Mutations in an antibody Fv modeled against an excisionase

The target was an excisionase from Pseudomonadota, possibly a single domain of the protein.

Target sequence: MKNDYSIKNEVPAQSTLLSTRYVRLKLFSELTGYSVKALQRKIEDGIWREGQEYLRGPDGRILVDVLGYDKWVQS

Starting Fv: VH: QVQLVQSGAEVKKPGSSVKVSCKASGYTFTDYHMHWVRQAPGQGLEWMGWIDPEDGETQYNEKFKGRVTITADKSTSTAYMELSSLRSEDTAVYYCARLHGIEGYWGQGTTVTVSS VL: DIQMTQSPSSLSASVGDRVTITCKASQNIYFFFAWYQQKPGKAPKSLISSASRLQSGVPSRFSGSGSGTDFTLTISSLQPEDFATYFCQQFGSSPLTFGQGTKVEIK

Backbone model:
Amino acid sequence: MKNDYSIKNEVPAQSTLLSTRYVRLKLFSELTGYSVKALQRKIEDGIWREGQEYLRGPDGRILVDVLGYDKWVQS
Amino acid sequence: QVQLVQSGAEVKKPGSSVKVSCKASGYTFTDYHMHWVRQAPGQGLEWMGWIDPEDGETQYNEKFKGRVTITADKSTSTAYMELSSLRSEDTAVYYCARLHGIEGYWGQGTTVTVSS
Amino acid sequence: DIQMTQSPSSLSASVGDRVTITCKASQNIYFFFAWYQQKPGKAPKSLISSASRLQSGVPSRFSGSGSGTDFTLTISSLQPEDFATYFCQQFGSSPLTFGQGTKVEIK
């Protein structure tokens, strides 16, 4: 089943970053190589905070903020 | 220090299988995917697949579907790649790698030669 | 599959030269993009991730830029140890794919 790519949109070149800013946790895991469980532990342990590295979407699922992640990696 | 240490070179006949190991140390093995990438002589890099060692989930390049099996043993922090039905064009150096996170690391490579 | 096309395929340069290598993706991959260096007989080495993030231990003369489909690796002042083959890679869509490589040779 391919169901983890729902936030991807058709994007002109100048707006590319905005259309990929929020990705589902499983897609983020696949793209970055962190296991899903390792990412879940970051959220559960408060290492990642809502509004910083992730948001909870309207459907209750975790959306990783790729820009927030990038800031966190550099902190 | 992170290290990925692979098993030694192999010479195989067409139609047989090869299983390459990759022992990880210096990090939490189950926190990262392990990738397998190969490089034929004089050629570029070709992604074969990854495994999530935490739950055994895999993703394979469709080019190798049905011939590649990637596994992991959490107790020994070791990943394995098995390629079956070997052909001469499978002659390559095979790498395990931890990619795309904060830091990337590569194994030393395992040369697999397929010849009659 | 996303095709990654590097330019040039090879180049000759002298120590001290500024070297620019480009990589174009056939589809938008945002910034899910990496650069690798490989010397003959050795494993690849990770240079840059997320298009521009320099990996640990990589000299500051290396830099990466770009997003979307067009990416650039720059070596500001080429050193003897930089003669190698450089590969780009996308990881925004499966299967992960690499560029064909750019060989940087001594003039």
């Amino acid at each position: 089943m391919k169901n983890d790519y729902s936030i991807k949109n058709e994007v002109p070149a100048q707006s590319t970053l905005l259309s990929t800013r929020y990705v589902r946790l499983k897609l983020f895991s696949e793209l970055t190589g962190y296991s899903v469980k390792a990412l879940q532990r970051k959220i559960e342990d408060g290492i990642w905070r809502e509004g910083q590295e992730y948001l909870r979407g309207p459907d209750g699922r975790i959306l990783v903020d790729v820009l927030g992640y990038d800031k966190w990696v550099q902190s | 220090q992170v290290q990925l240490v692979q098993s030694g070179a192999e010479v195989k006949k067409p139609g047989s299988s090869v299983k390459v190991s990759c022992k990880a140390s210096g990090y939490t093995f189950t926190d990262y995917h392990m990738h397998w990438v190969r490089q034929a002589p004089g050629q570029g890099l070709e992604w074969m697949g990854w495994i999530d060692p935490e739950d055994g989930e895999t993703q394979y390049n469709e080019k190798f579907k049905g011939r590649v099996t990637i596994t992991a043993d959490k107790s020994t922090s070791t990943a394995y790649m098995e390629l079956s039905s070997l052909r001469s064009e499978d002659t390559a150096v095979y790498y395990c790698a931890r990619l795309h996170g904060i830091e990337g690391y590569w194994g030393q490579g395992t040369t697999v030669t397929v010849s009659s | 599959d996303i095709q990654m096309t590097q330019s040039p395929s090879s180049l000759s340069a002298s120590v001290g030269d500024r070297v620019t290598i480009t990589c174009k993706a056939s589809q938008n991959i945002y910034f899910f993009f990496a650069w690798y260096q490989q010397k003959p007989g050795k494993a690849p080495k990770s240079l840059i991730s997320s298009a521009s993030r320099l990996q640990s231990g990589v000299p500051s003369r290396f830099s990466g830029s770009g997003s979307g489909t067009d990416f650039t690796l720059t070596i500001s002042s080429l050193q003897p140890e930089d003669f190698a083959t450089y590969f780009c890679q996308q990881f925004g869509s499966s299967p992960l794919t690499f560029g064909q490589g750019t060989k940087v040779e001594i003039k």

The site was largely helical, centered on the stretch from Lys26 to Arg41, which includes a loop at Gly33, Tyr34 and Ser35. The starting heavy chain (HC) covered this loop and the charged residues around it, while the light chain (LC) lay against Leu31, Val66 and their neighbors. Numbering is sequential along each chain, and residues without an HC or LC label belong to the target. All structures and effects on binding are a model's estimates, and none was measured.

Round 1 introduced LC Y30L/F91L, and the predicted verdict was stabilizing. LC Tyr30 had rested against Thr16 and Thr20, whereas the leucine kept only Thr20. LC position 91 went from packing against Leu31 to grazing Glu30 and Leu31, and LC Arg53 gained a hydrogen bond to the Val73 backbone. The smaller side chains may have let the LC settle more comfortably, although neither mutation could be credited alone. This variant became the working design.

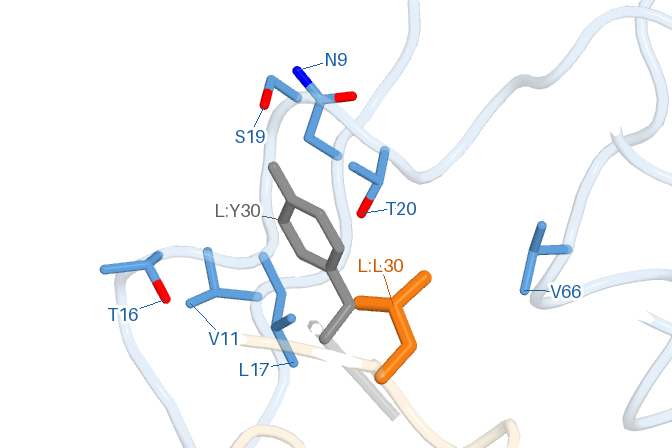
LC Y30L near Thr16 and Thr20, with the old side chain in gray, the new one in orange and target residues in blue. Only one of the repeated predictions is pictured each time, with dashes for its possible hydrogen bonds; the text goes by what most predictions agree on, which may be fewer bonds.

In round 2, HC D52L/L99E was predicted to leave the Fv binding far less tightly. HC Asp52 had sat against Ser35, and HC Leu99 had skimmed Thr32 and Gly33. The variant could not be placed reliably on the target, so its contacts are unknown. A greasy group beside a serine, or a partly buried charge beside the loop, could have been responsible.

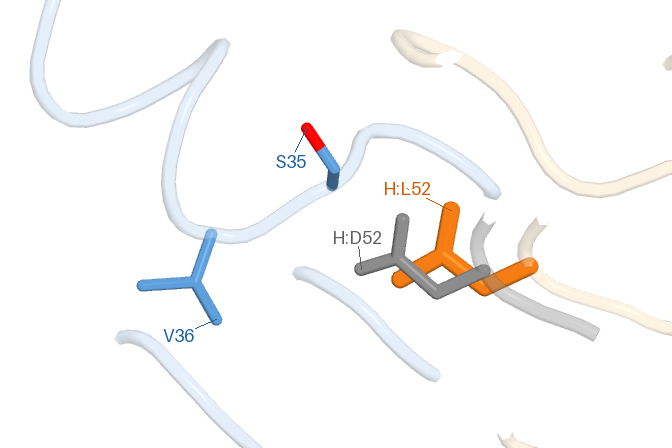
HC D52L beside Ser35 and Val36.

When LC R53A/L91Y was modeled in round 3, the complex was destabilized. Alanine lost the arginine's hydrogen bond and packing at Val73, remaining only at the fringe of Val73 and Gln74. LC Tyr91 restored aromatic packing against Leu31, and HC His100 gained a backbone hydrogen bond with Thr32, but these gains evidently did not compensate.

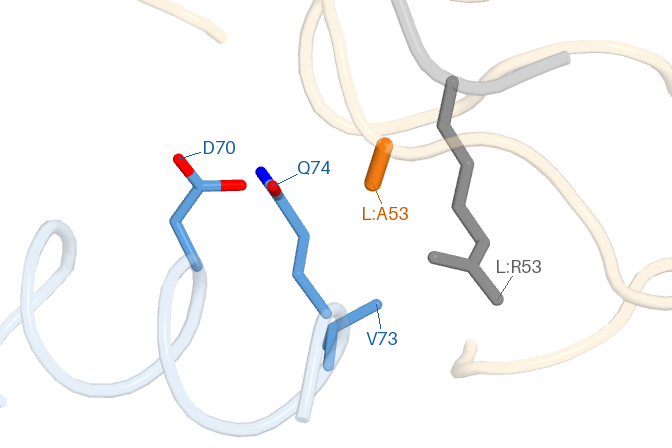
LC R53A near Val73 and Gln74.

For HC T30L/D31Y, in round 4, the computed verdict was destabilizing. Both positions kept their backbone hydrogen bonds to Ser35. HC Tyr31 lay against Ala38 and Arg41 but could not reproduce the aspartate's salt bridge to Arg41, the likeliest source of the penalty.

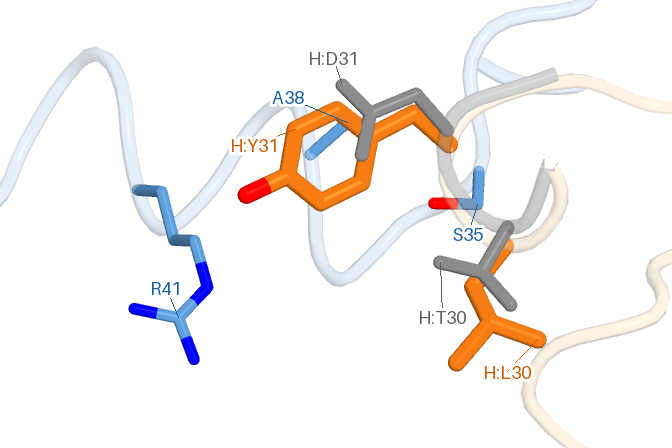
HC T30L/D31Y beside Ser35, Ala38 and Arg41.

In round 5, HC E57D with LC L30Y was expected to leave binding about as tight as before. The shorter acid still paired with Lys26, and the restored LC tyrosine traded Thr20 for Leu18, Val66 and Leu67. With the charge pair intact and one packing surface exchanged for another, little seemed to be gained, and the working design was retained.

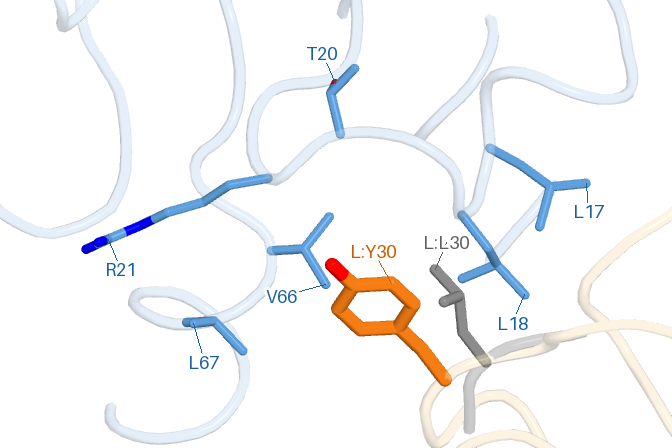
LC L30Y among Leu18, Thr20, Val66 and Leu67.

Modeling HC Y32P with LC F32N in round 6 strongly destabilized the complex. HC Tyr32 had packed against Tyr34, and LC Phe32 against Leu31 and Val66. No dependable binding arrangement emerged. Proline may have distorted the HC loop, and asparagine is a poor partner for a hydrophobic patch, but the two effects could not be separated.

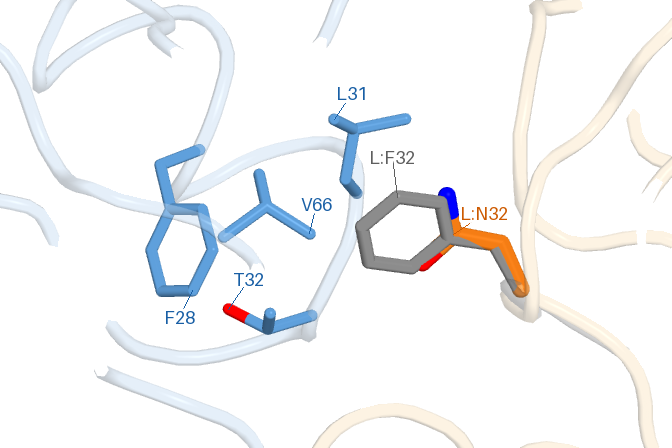
LC F32N near Leu31 and Val66, with the variant superimposed on the earlier design's pose.

Round 7 combined HC D31S with LC R53K and was predicted to be destabilizing. Serine kept the backbone hydrogen bond with Ser35 but lost both Ala38 and the Arg41 salt bridge. Lysine still leaned on Val73 without bonding to its backbone. As in round 4, the result was consistent with a preference for an acid opposite Arg41.

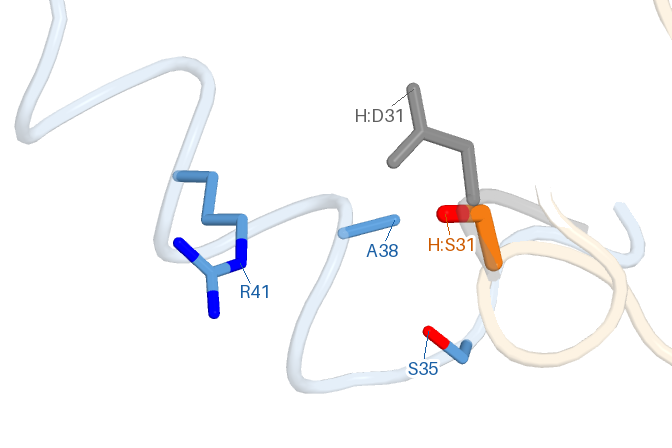
HC D31S beside Ser35, Ala38 and Arg41.

In round 8, HC L99R with LC R53F probably left the Fv binding less tightly, according to the model. HC Arg99, like the leucine, only brushed Thr32 and Gly33, so its charge found no partner on the target. LC Phe53 covered Val73 and Gln74 but had no side-chain donor for the backbone hydrogen bond. Either feature could explain the decline.

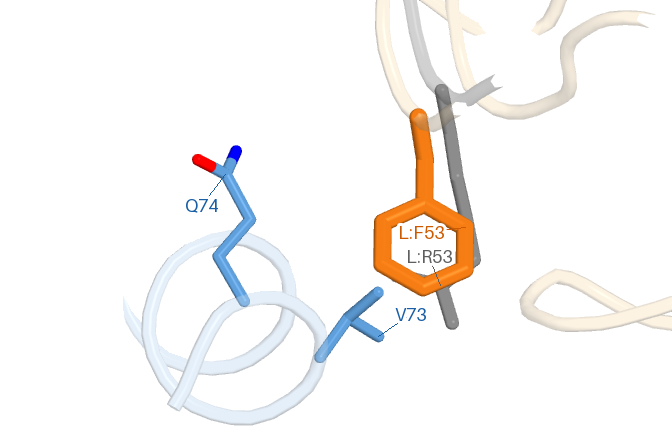
LC R53F near Val73 and Gln74.

When HC G101N was modeled in round 9, the complex was stabilized. Glycine had offered only a backbone hydrogen bond with Thr32. Asparagine preserved it, packed against Thr32 and Tyr69, and formed a hydrogen bond to Tyr69. The small amide apparently filled unused space while satisfying a polar neighbor. The gain belonged to this single mutation, which entered the working design.

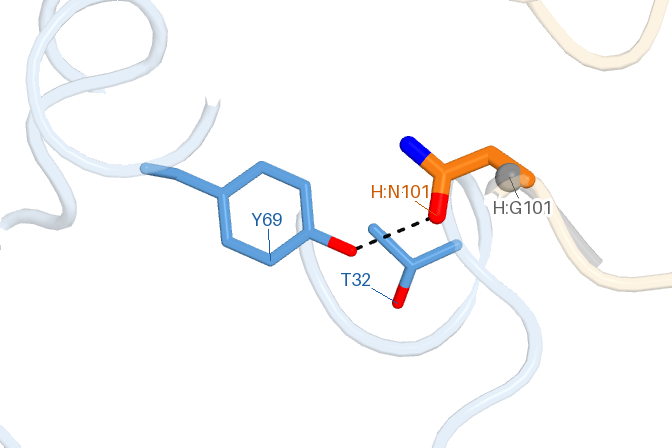
HC G101N beside Thr32 and Tyr69.

The computed verdict on LC F31Y/L91N, in round 10, was neutral. LC Tyr31 rested on Val66 and Asp70 just as the phenylalanine had. LC Asn91 replaced a glancing contact with a hydrogen bond to the Glu30 backbone, while HC Ile102 lost its packing against Tyr34. These changes may have canceled, and neither mutation was kept.

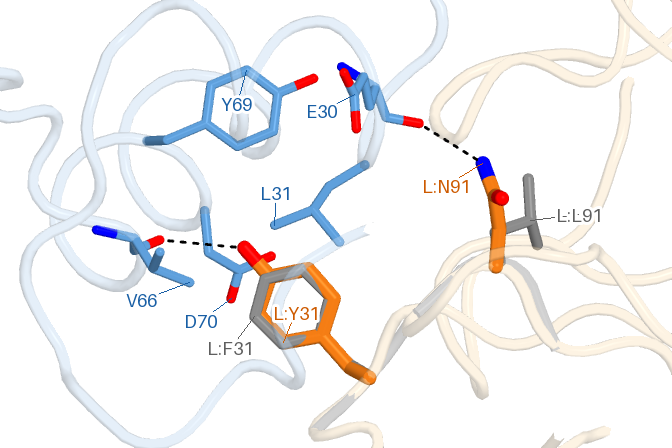
LC F31Y/L91N near Glu30, Leu31, Val66 and Asp70, with the earlier binder superimposed on the new pose.

In round 11, HC E54S/G104S was predicted to leave the Fv binding more tightly. HC Ser54 stayed against Lys37 but gave up the salt bridge that the glutamate was by then making with Arg41. HC position 104 had no persistent target contact before or after. HC His33 also lost a hydrogen bond to the Tyr34 backbone, and HC Ile102 lost its packing on that residue. The contacts did not explain the improvement, although replacing glycine may have steadied the loop. Both mutations joined the working design.

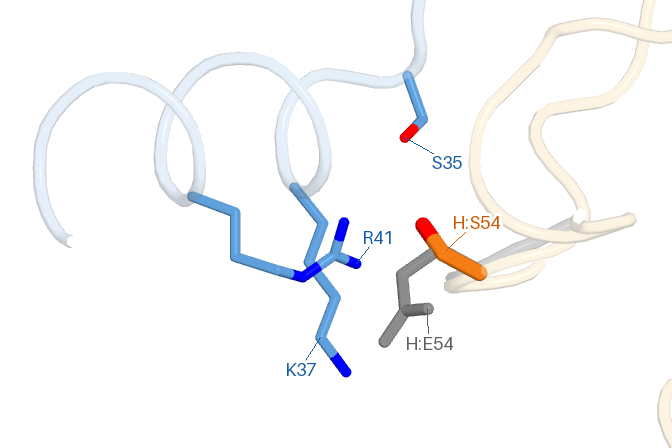
HC E54S near Ser35, Lys37 and Arg41.

With HC D52E and LC G92S modeled in round 12, the complex was destabilized. The glutamate kept the Ser35 contact and added a hydrogen bond to the Val36 backbone, but HC Ser54 came away from Lys37. LC position 92 remained at the edge of Leu31. The longer acid may have displaced its own loop, though a cost from losing the LC glycine was also possible.

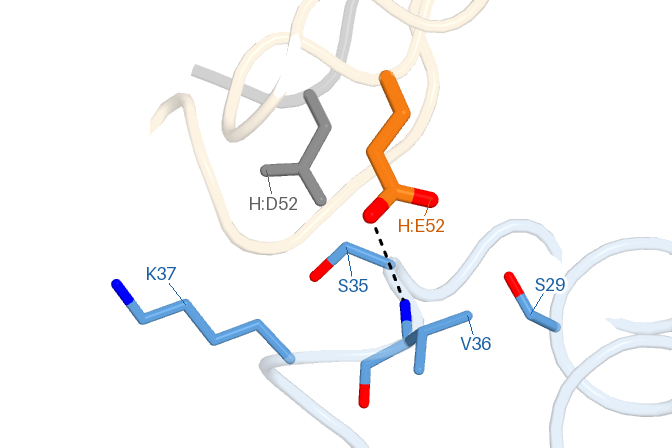
HC D52E beside Ser35, Val36 and Lys37.

Round 13 paired HC Y32V with LC R53F, and the predicted verdict was strongly destabilizing. Valine still met Tyr34, but without an aromatic ring. LC Arg53 by now only grazed Val73, and phenylalanine made no lasting contact. Because LC R53F had accompanied a milder decline in round 8, and HC Tyr32 had also been removed in round 6, loss of the tyrosine was the more likely cause.

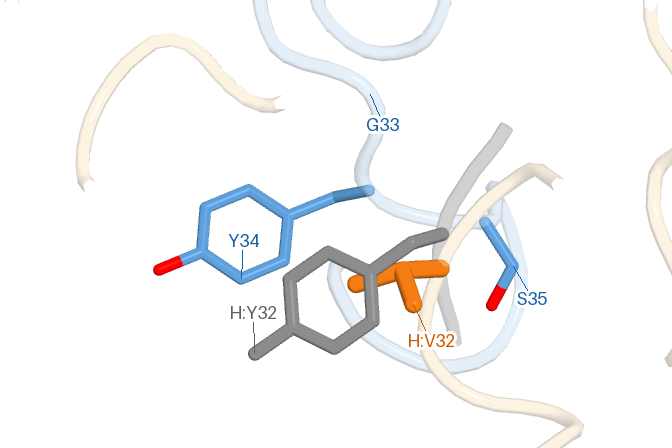
HC Y32V beside Gly33, Tyr34 and Ser35.

In round 14, HC E57R/N101G was expected to leave binding weaker. Reversing the charge broke the Lys26 salt bridge and left the arginine loosely beside Ser29 and Val36. Glycine retained the backbone bond with Thr32 but surrendered the side-chain contacts gained in round 9, and the Fv shifted on the target. Both losses plausibly contributed.

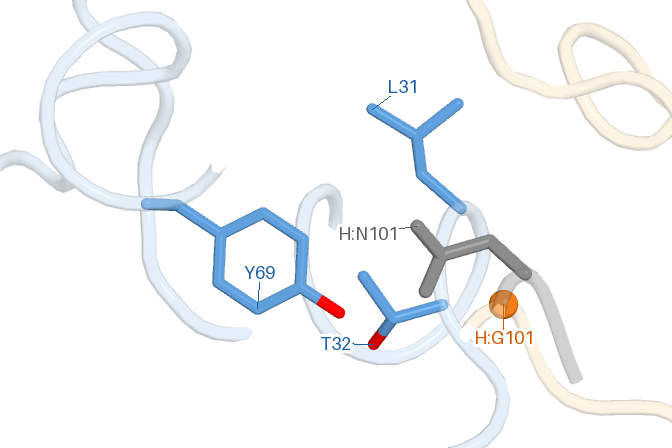
HC N101G near Thr32 and Tyr69.

When LC N28Y was modeled in round 15, the complex was essentially unaffected. The asparagine had skimmed Thr16, whereas tyrosine reached Ile7. This peripheral packing apparently added little, and the mutation was not adopted.

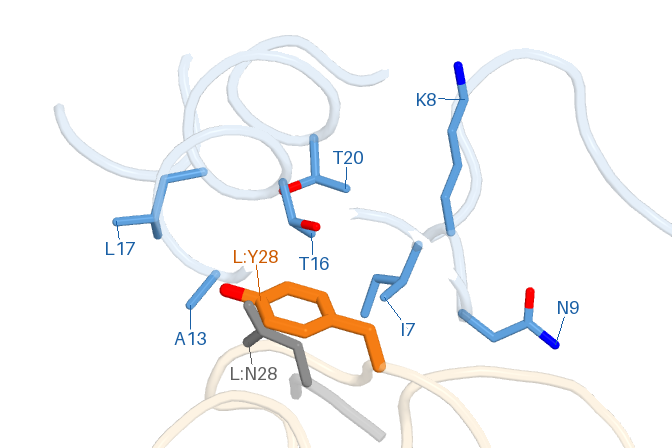
LC N28Y near Ile7 and Thr16.

For LC S93K, in round 16, the computed verdict was neutral. Neither side chain held a contact with the target, so the added charge presumably faced solvent. The working design stayed the same.

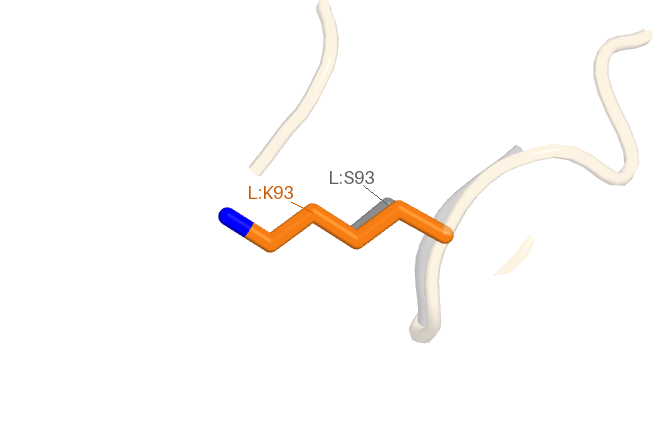
LC S93K, with no target residue close enough to be drawn.

The best design was that of round 11, carrying HC E54S/G101N/G104S and LC Y30L/F91L. It was predicted to bind far better than the starting Fv, with a confidently modeled interface in which LC Leu30 had come to rest against Leu17.

Final Fv: VH: QVQLVQSGAEVKKPGSSVKVSCKASGYTFTDYHMHWVRQAPGQGLEWMGWIDPSDGETQYNEKFKGRVTITADKSTSTAYMELSSLRSEDTAVYYCARLHNIESYWGQGTTVTVSS VL: DIQMTQSPSSLSASVGDRVTITCKASQNILFFFAWYQQKPGKAPKSLISSASRLQSGVPSRFSGSGSGTDFTLTISSLQPEDFATYFCQQLGSSPLTFGQGTKVEIK

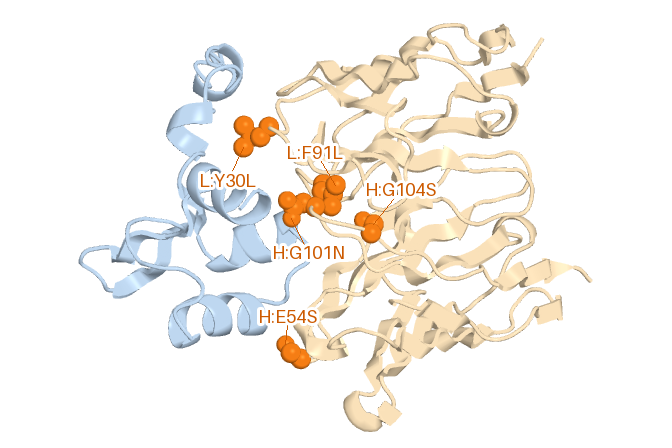
The whole final complex, with the target in pale blue, the binder in pale orange and side chains that differ from the start as orange spheres.

Overall, the predictions favored a binder that gripped the Thr32 to Ser35 segment through backbone hydrogen bonds, here from HC positions 30, 31, 33, 100 and 101. The clearest side-chain preference was for asparagine at HC 101, reaching Tyr69. The others were inferred from paired mutations: aromatic rings at HC 32 against Tyr34 and probably at LC 32 against Leu31 and Val66, aspartate at HC 31 opposite Arg41, either acid at HC 57 opposite Lys26, and the short aspartate at HC 52 beside Ser35. Leucines at LC 30 and 91 and serines at HC 54 and 104 were favored as pairs. The predictions argued against removing those aromatic rings or the acids at HC 31 and 57, placing a charge at HC 99, or replacing LC Arg53, although its contact faded in later models. Extra bulk or charge at the rim, at LC 28 or 93, brought no predicted benefit.